# Fitting a minibinder to a patch of grease and charge

How could a small protein cover a hydrophobic patch while accommodating the charges beside it? That was the problem posed by this site on a putative transcriptional regulator (modular protein) from Azospirillum. Leucine, valine, methionine and alanines offered surface to bury, but they lay among glutamates, a glutamine and an arginine, all costly to strip of water.

The target, possibly one domain of the protein: MTAIRSTEKMPNDRKDVITPAQCRAGRGLVRMSQEQLAEAAEVGEKTIADFERESGRQLHIRTLRALRAALEAAGVEIIPENGGGEGVRLKKDRPKEADVI

The starting binder, of 88 residues: SAEEVLKEVAKEVQKKGGLKYNIIFIIMLQILKALRRGKVEVRNAEELLKLFLKELEKMSLSEEEKEEIKKILKEYAEEFERRLKEAQ

The predicted pose of the binder on its target:
């Protein structure tokens, strides 16, 4: 279980979902269009547009997982900082954990 | 099959990492999905490269970045064709 952070008791599955900001930023990191993400995640392009625009529509958890998985497959690391924090970065290609110098 | 061969090549691309190869991997994923759904057929390097370039144009890249990626995509299209012929 994670260390105490302000969002550990937030809606469940935070570690399994992405935010609109993470989706926008992740797509930008790998230069994906919304259309390309829609194809990869098997999600409607309009659904992604509405999600990234923060229209207030709540997406099903399955849809959020698909978006995250597609971005992760494309090389994006989703960073769930302090529960409320959010970030993205490019994955290293084959991180050998702790081949610490 | 074209799908199986491209999938193998895509897995190798995924392992390379870095922005350019992530972009190439994304392009390959789009085409793999189209192949799986029966929307396209790919029989040789020329046909695959055309599909690669169509996907590349959808991405937000500078002309310099596109030129670099086009060269790599051409190499992978030729490698795809070599493997496809061996699998037949």

Nothing was measured in a lab: every structure and outcome came from computational prediction. Each trial made an edit to the parent, the best design up to that point, and was compared with it.

## Trial 1: p.Met59Phe

Binder Met59, in the loop after helix 3, lay against target Arg31 and Gln36. With phenylalanine there, the design scored below the parent and was set aside. It could not be placed reliably on the target; perhaps a rigid ring fitted poorly where a flexible chain had been.

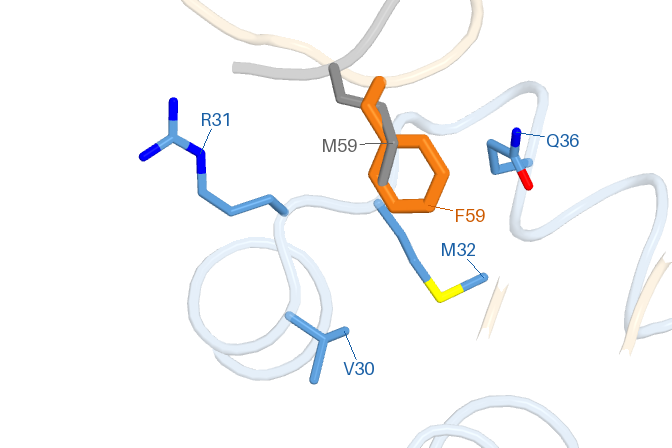
Binder p.Met59Phe near target Val30, Arg31, Met32 and Gln36, with the old side chain gray, the new one orange and target residues blue. These views use one predicted model apiece and draw its polar contacts as dashes; the text counts only contacts that most of the models share.

## Trial 2: p.Phe25Ile

Isoleucine replaced Phe25 on binder helix 2, whose ring rested on target Ala73. The predicted effect was neutral, and the parent stayed. Ile25 found no consistent partner, while binder Lys33 gained packing against target Glu42. The ring's contact seemed dispensable in this setting.

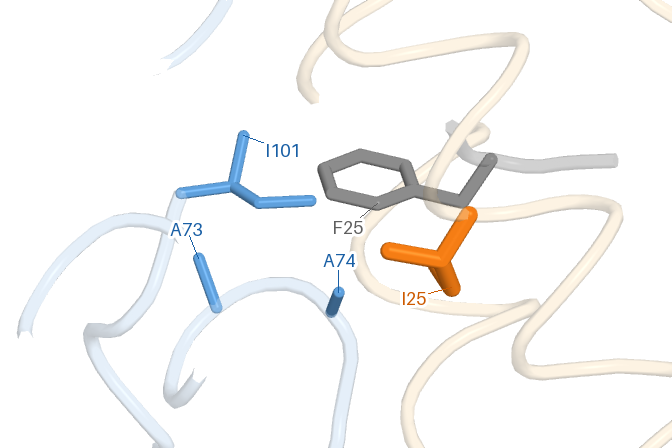
Binder p.Phe25Ile with target Ala73, Ala74 and Ile101.

## Trial 3: p.Glu65Tyr

Glu65, on binder helix 4, formed a salt bridge with target Arg31. The tyrosine variant was predicted to bind worse and was dropped. No dependable arrangement of the complex emerged, so the cost could have come from the lost charge, the added bulk or both.

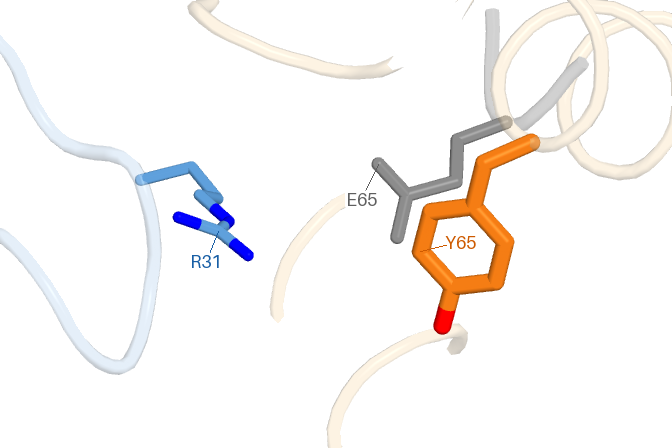
Binder p.Glu65Tyr beside target Arg31.

## Trial 4: p.Leu19Tyr

On binder helix 2, Leu19 leaned against target Arg31. Changed to tyrosine, it gave a design that scored above the parent and took its place. Tyr19 kept the packing and added a hydrogen bond to Arg31. Binder Gln30 also gained a hydrogen bond to target Glu39, and binder Lys33 packed against target Glu42. A ring tipped with a hydroxyl plausibly suited both the greasy stem and the polar head of arginine, at least in this parent.

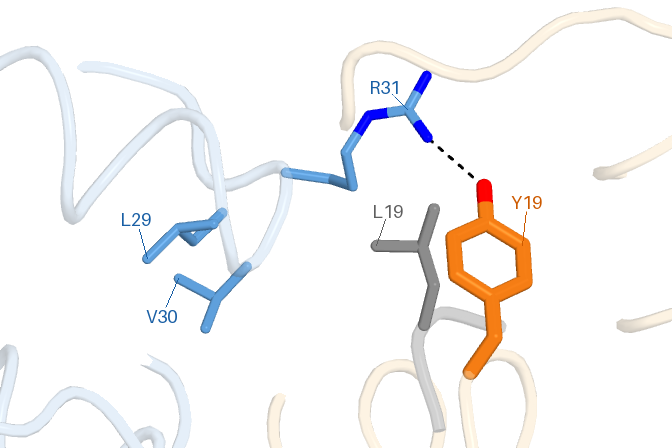
Binder p.Leu19Tyr with target Leu29, Val30 and Arg31.

## Trial 5: p.Lys58Arg

Lys58, on binder helix 3, packed against target Glu35 and Gln36 and made salt bridges to target Glu35 and Glu39. The predicted effect of arginine was strongly negative, so lysine stayed. The variant's placement was too uncertain to yield contacts. Since the charge was unchanged, the broader guanidinium group may have been hard to accommodate.

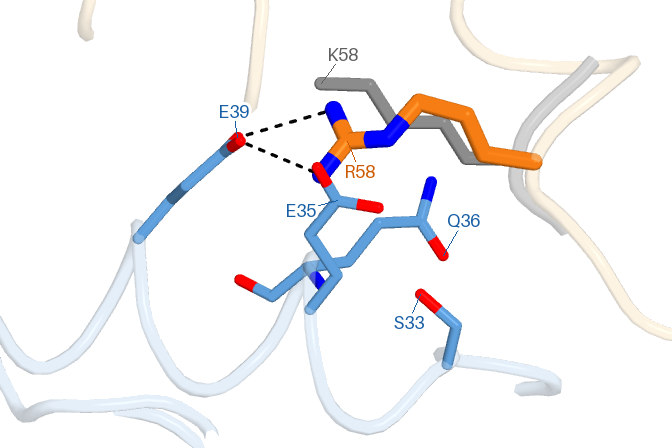
Binder p.Lys58Arg among target Ser33, Glu35, Gln36 and Glu39.

## Trial 6: p.Met59Thr

Threonine went into the binder loop in place of Met59, which in this parent touched target Arg31. The design was expected to be a much weaker binder and was not kept. It had no trustworthy bound structure. Short, branched and polar, threonine probably could not supply methionine's nonpolar reach.

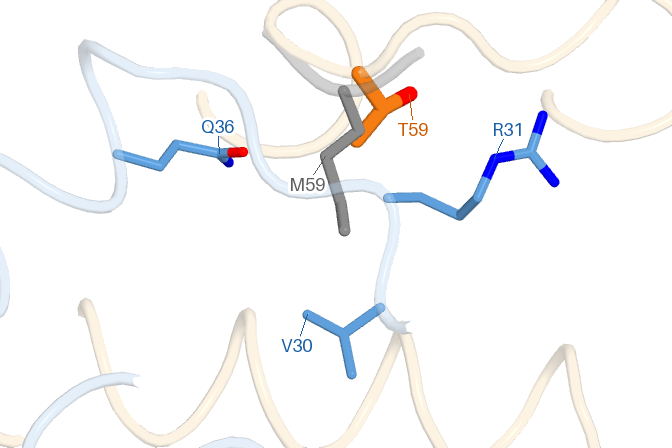
Binder p.Met59Thr, laid onto the parent's pose, with target Val30, Arg31 and Gln36.

## Trial 7: p.Leu61Arg

Binder Leu61, in the same loop, also rested against target Arg31. The arginine variant scored far below the parent and was discarded. The prediction settled on no clear binding mode. A likely reason was that the edit removed hydrophobic packing and brought a positive charge up to the target's own arginine.

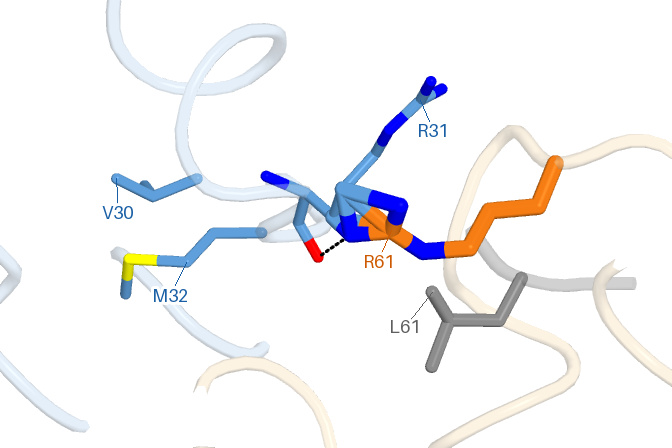
Binder p.Leu61Arg near target Val30, Arg31 and Met32.

## Trial 8: p.Phe25Ile

In the parent carrying Tyr19, binder Phe25 only grazed target Ala73. With isoleucine at this helix 2 position, the design was predicted to bind worse, and phenylalanine stayed.

Ile25 held no lasting contact. Binder Gln14 gained a hydrogen bond to the backbone of target Pro95, and binder Leu29 met target Val100, but binder Gln30 lost its hydrogen bond to target Glu39. As the same edit had been neutral earlier, its cost may have come through these wider shifts.

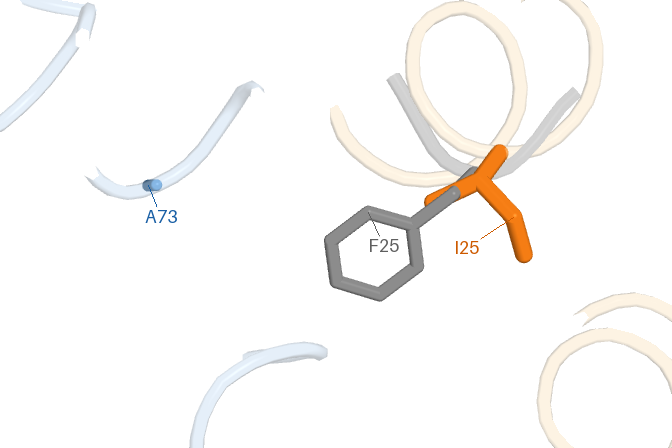
Binder p.Phe25Ile beside target Ala73.

## Trial 9: p.Gln30Val

Gln30, on binder helix 2, packed against target Gln36 and hydrogen-bonded to that residue's backbone and to target Glu39. Valine was put in its place. This design scored far above the parent and became the new one.

Binder Val30 packed against target Gln36 and Glu39. That glutamate gained a salt bridge with binder Lys39, lost one with binder Lys58, and no longer sat near the like charge of binder Glu55. A backbone-to-backbone hydrogen bond between binder Ser60 and target Arg31 also disappeared. Exposed hydrogen bonds often earn little because water competes for them, so a compact nonpolar group may have fitted more snugly while letting nearby charges rearrange.

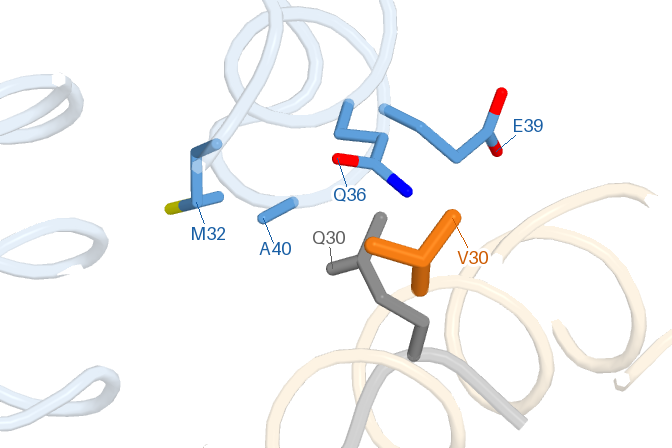
Binder p.Gln30Val with target Met32, Gln36, Glu39 and Ala40.

## Trial 10: p.Lys58Glu

Binder Lys58 now lay against target Glu35 and Gln36, with a salt bridge to Glu35. Reversing its charge with glutamate gave a design that scored about level with the parent, which was retained.

Glu58 hydrogen-bonded to target Ser33 but sat near the negative Glu35. Binder Ser60 regained its backbone bond with target Arg31, while binder Glu65 lost its salt bridge to that arginine. Gains and losses may have cancelled, and a positive charge at binder position 58 seemed unnecessary here.

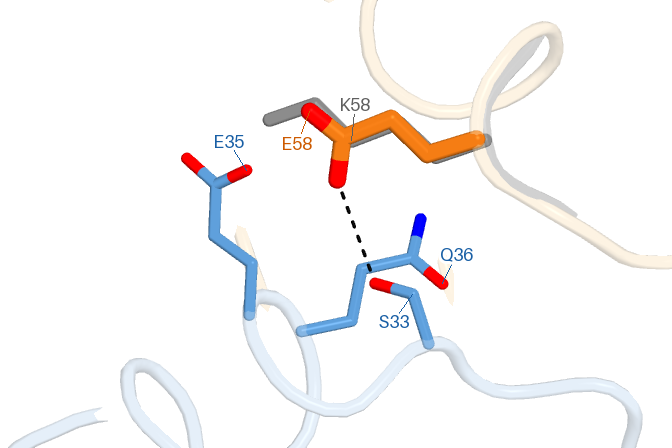
Binder p.Lys58Glu near target Ser33, Glu35 and Gln36.

## Trial 11: p.Met59Tyr

Tyrosine replaced the binder's loop residue Met59, which lay against target Arg31. The variant was predicted to bind far worse and was left behind. Its position on the target was unresolved. As with phenylalanine, an aromatic ring was probably too broad or stiff for this space.

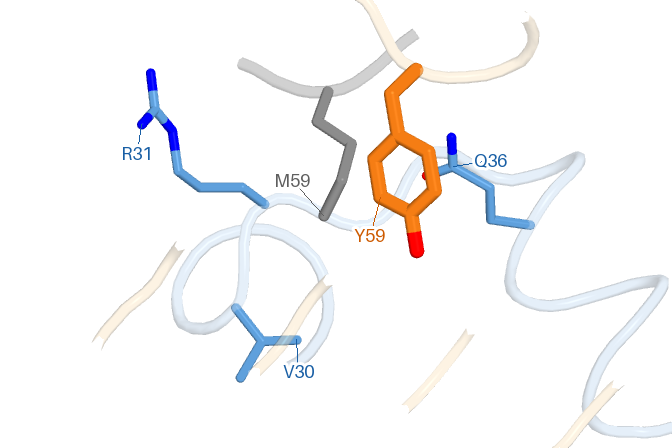
Binder p.Met59Tyr with target Val30, Arg31 and Gln36.

## Trial 12: p.Tyr19Leu

Binder Tyr19, which packed against and hydrogen-bonded to target Arg31, was returned to leucine. The predicted effect was positive, and this design became the parent.

Leu19 now rested on target Val30. Binder Gln14 gained a hydrogen bond to the backbone of target Ala73, while binder Asn22 and Phe25 packed against target Ala74 and Ala73, respectively. Binder Lys58 lost its packing on target Gln36, and binder Glu65 its salt bridge with Arg31. The preference at binder position 19 had thus reversed once position 30 held valine, perhaps because leucine then let helix 2 settle against the alanines.

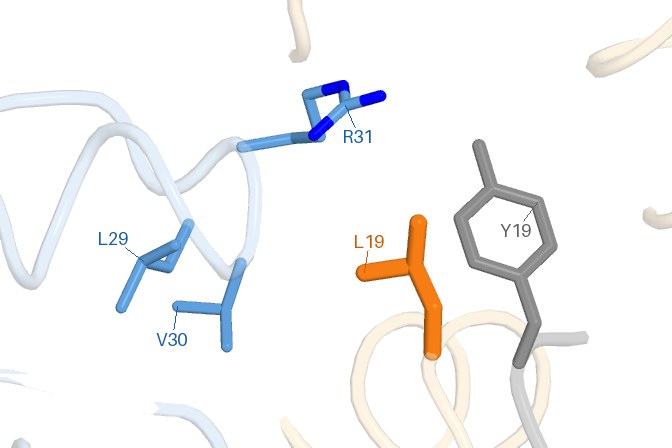
Binder p.Tyr19Leu near target Leu29, Val30 and Arg31.

## Trial 13: p.Lys39Phe

Lys39, in a binder loop, formed a salt bridge with target Glu39. Phenylalanine there was predicted to bind about as well, and the parent stood. The ring made no persistent contact; binder Lys58 regained packing on target Gln36, and binder Lys33 lost packing on Glu39. The salt bridge apparently contributed little, as is common at surfaces.

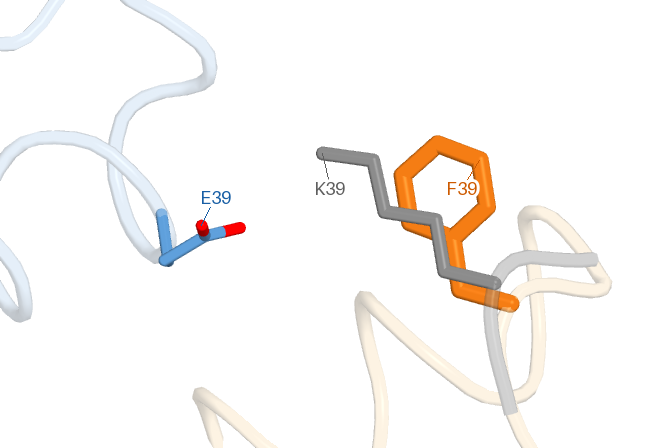
Binder p.Lys39Phe beside target Glu39.

## Trial 14: p.Asn22His

On binder helix 2, Asn22 sat against target Ala74. The histidine variant was expected to be a far weaker binder and was not carried forward.

His22 touched target Val30 instead. Binder Ile23 picked up target Arg31, and binder Leu29 reached target Ala73 and Ala74. However, binder Gln14 lost its hydrogen bond to Ala73, and binder Leu19 and Phe25 lost their packing on target Val30 and Ala73. The bulkier ring may have pushed the helix into a poorer seat.

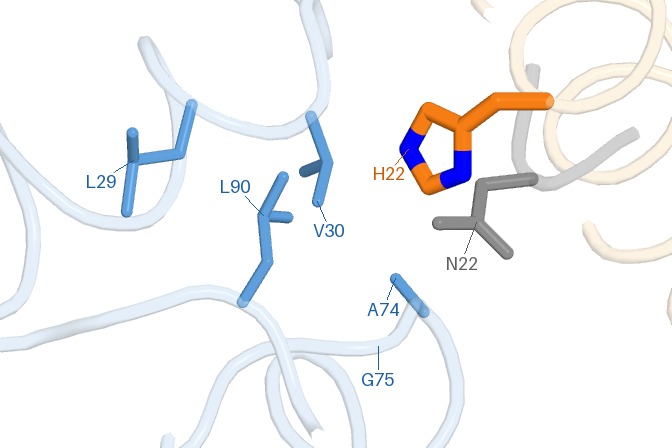
Binder p.Asn22His among target Leu29, Val30, Ala74, Gly75 and Leu90.

## Trial 15: p.Met59Leu

Leucine took the place of binder Met59, which reached from its loop to target Arg31 and Gln36. The design scored far below the parent, and methionine stayed. No convincing complex was modelled. Leucine is similarly sized and hydrophobic, which suggested that methionine's unbranched, flexible shape was what mattered.

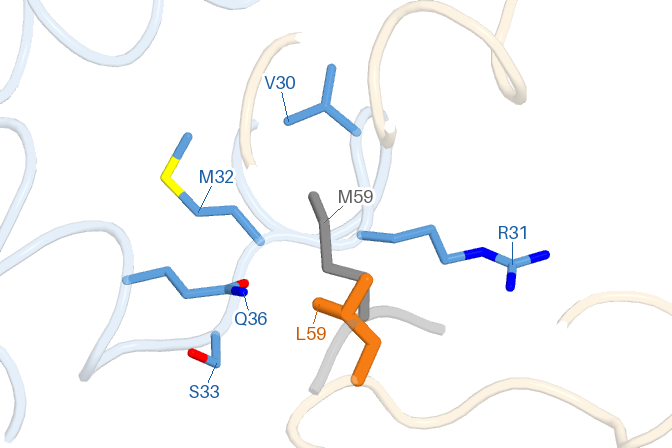
Binder p.Met59Leu with target Val30, Arg31, Met32, Ser33 and Gln36.

## Trial 16: p.Lys15Ala

Lys15, on binder helix 1, had no regular target partner in this parent. Trimming it to alanine had essentially no predicted effect, and the parent was kept. Ala15 likewise made no stable contact, so the long side chain was probably adding little to the interface.

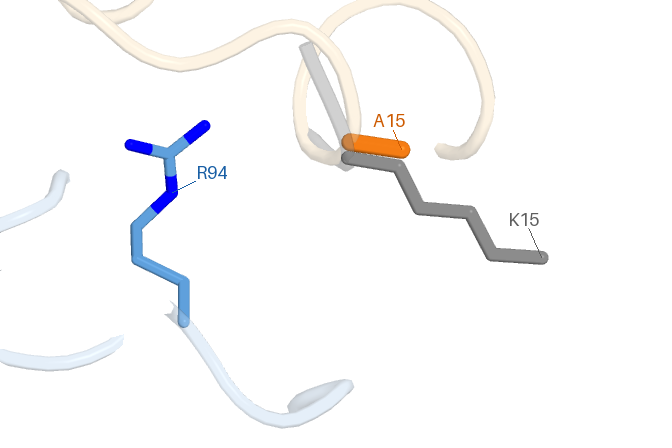
Binder p.Lys15Ala with target Arg94.

## Trial 17: p.Lys15Arg

The same unengaged binder Lys15 was changed to arginine. The variant scored about the same as the parent and did not replace it. Arg15 found no steady partner either, consistent with a position outside the working interface.

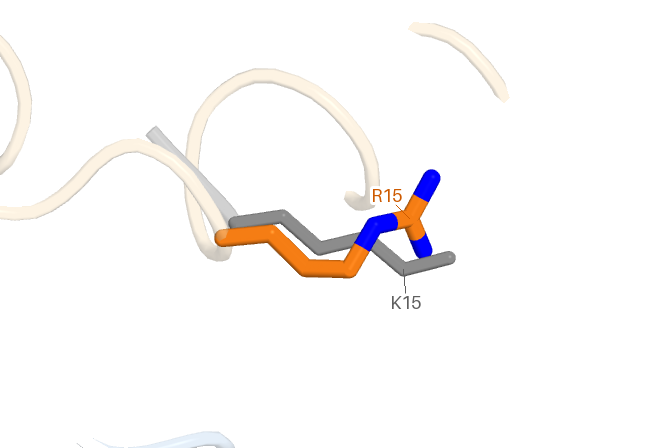
Binder p.Lys15Arg, with no target residue close enough to draw.

## The final design: p.Gln30Val

The best design overall came from trial 12: SAEEVLKEVAKEVQKKGGLKYNIIFIIMLVILKALRRGKVEVRNAEELLKLFLKELEKMSLSEEEKEEIKKILKEYAEEFERRLKEAQ

It scored far above the start, and its interface was predicted with confidence. Because binder position 19 had returned to leucine, p.Gln30Val was the only net edit.

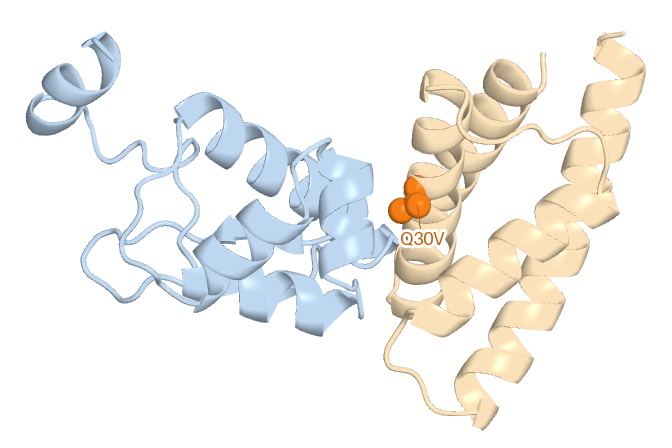
The final complex, with the target pale blue, the binder pale orange and the side chain changed by p.Gln30Val as orange spheres.

## What this target wanted from a binder

The predictions favored a largely nonpolar face on binder helix 2. Leu19, Asn22, Phe25 and Ile26 covered the target patch of Val30, Met32, Ala73 and Ala74, and a compact valine at binder position 30 met target Gln36 and Glu39. Alongside that valine, leucine was preferred to tyrosine at 19, and asparagine strongly to histidine at 22. Phenylalanine was the safer choice at 25. Binder Lys33 and Arg37 paired with target glutamates, though they, like Ile26, were never edited.

In the binder loop facing target Arg31, the predictions favored flexible Met59 and nonpolar Leu61. The binder substitutions to avoid were aromatic or branched side chains at 59, arginine at 58 or 61, and tyrosine at 65. Positions 15 and 39 tolerated the edits tried, and 58 accepted glutamate. Overall, side-chain shape appeared to matter more to predicted binding than any single hydrogen bond or salt bridge.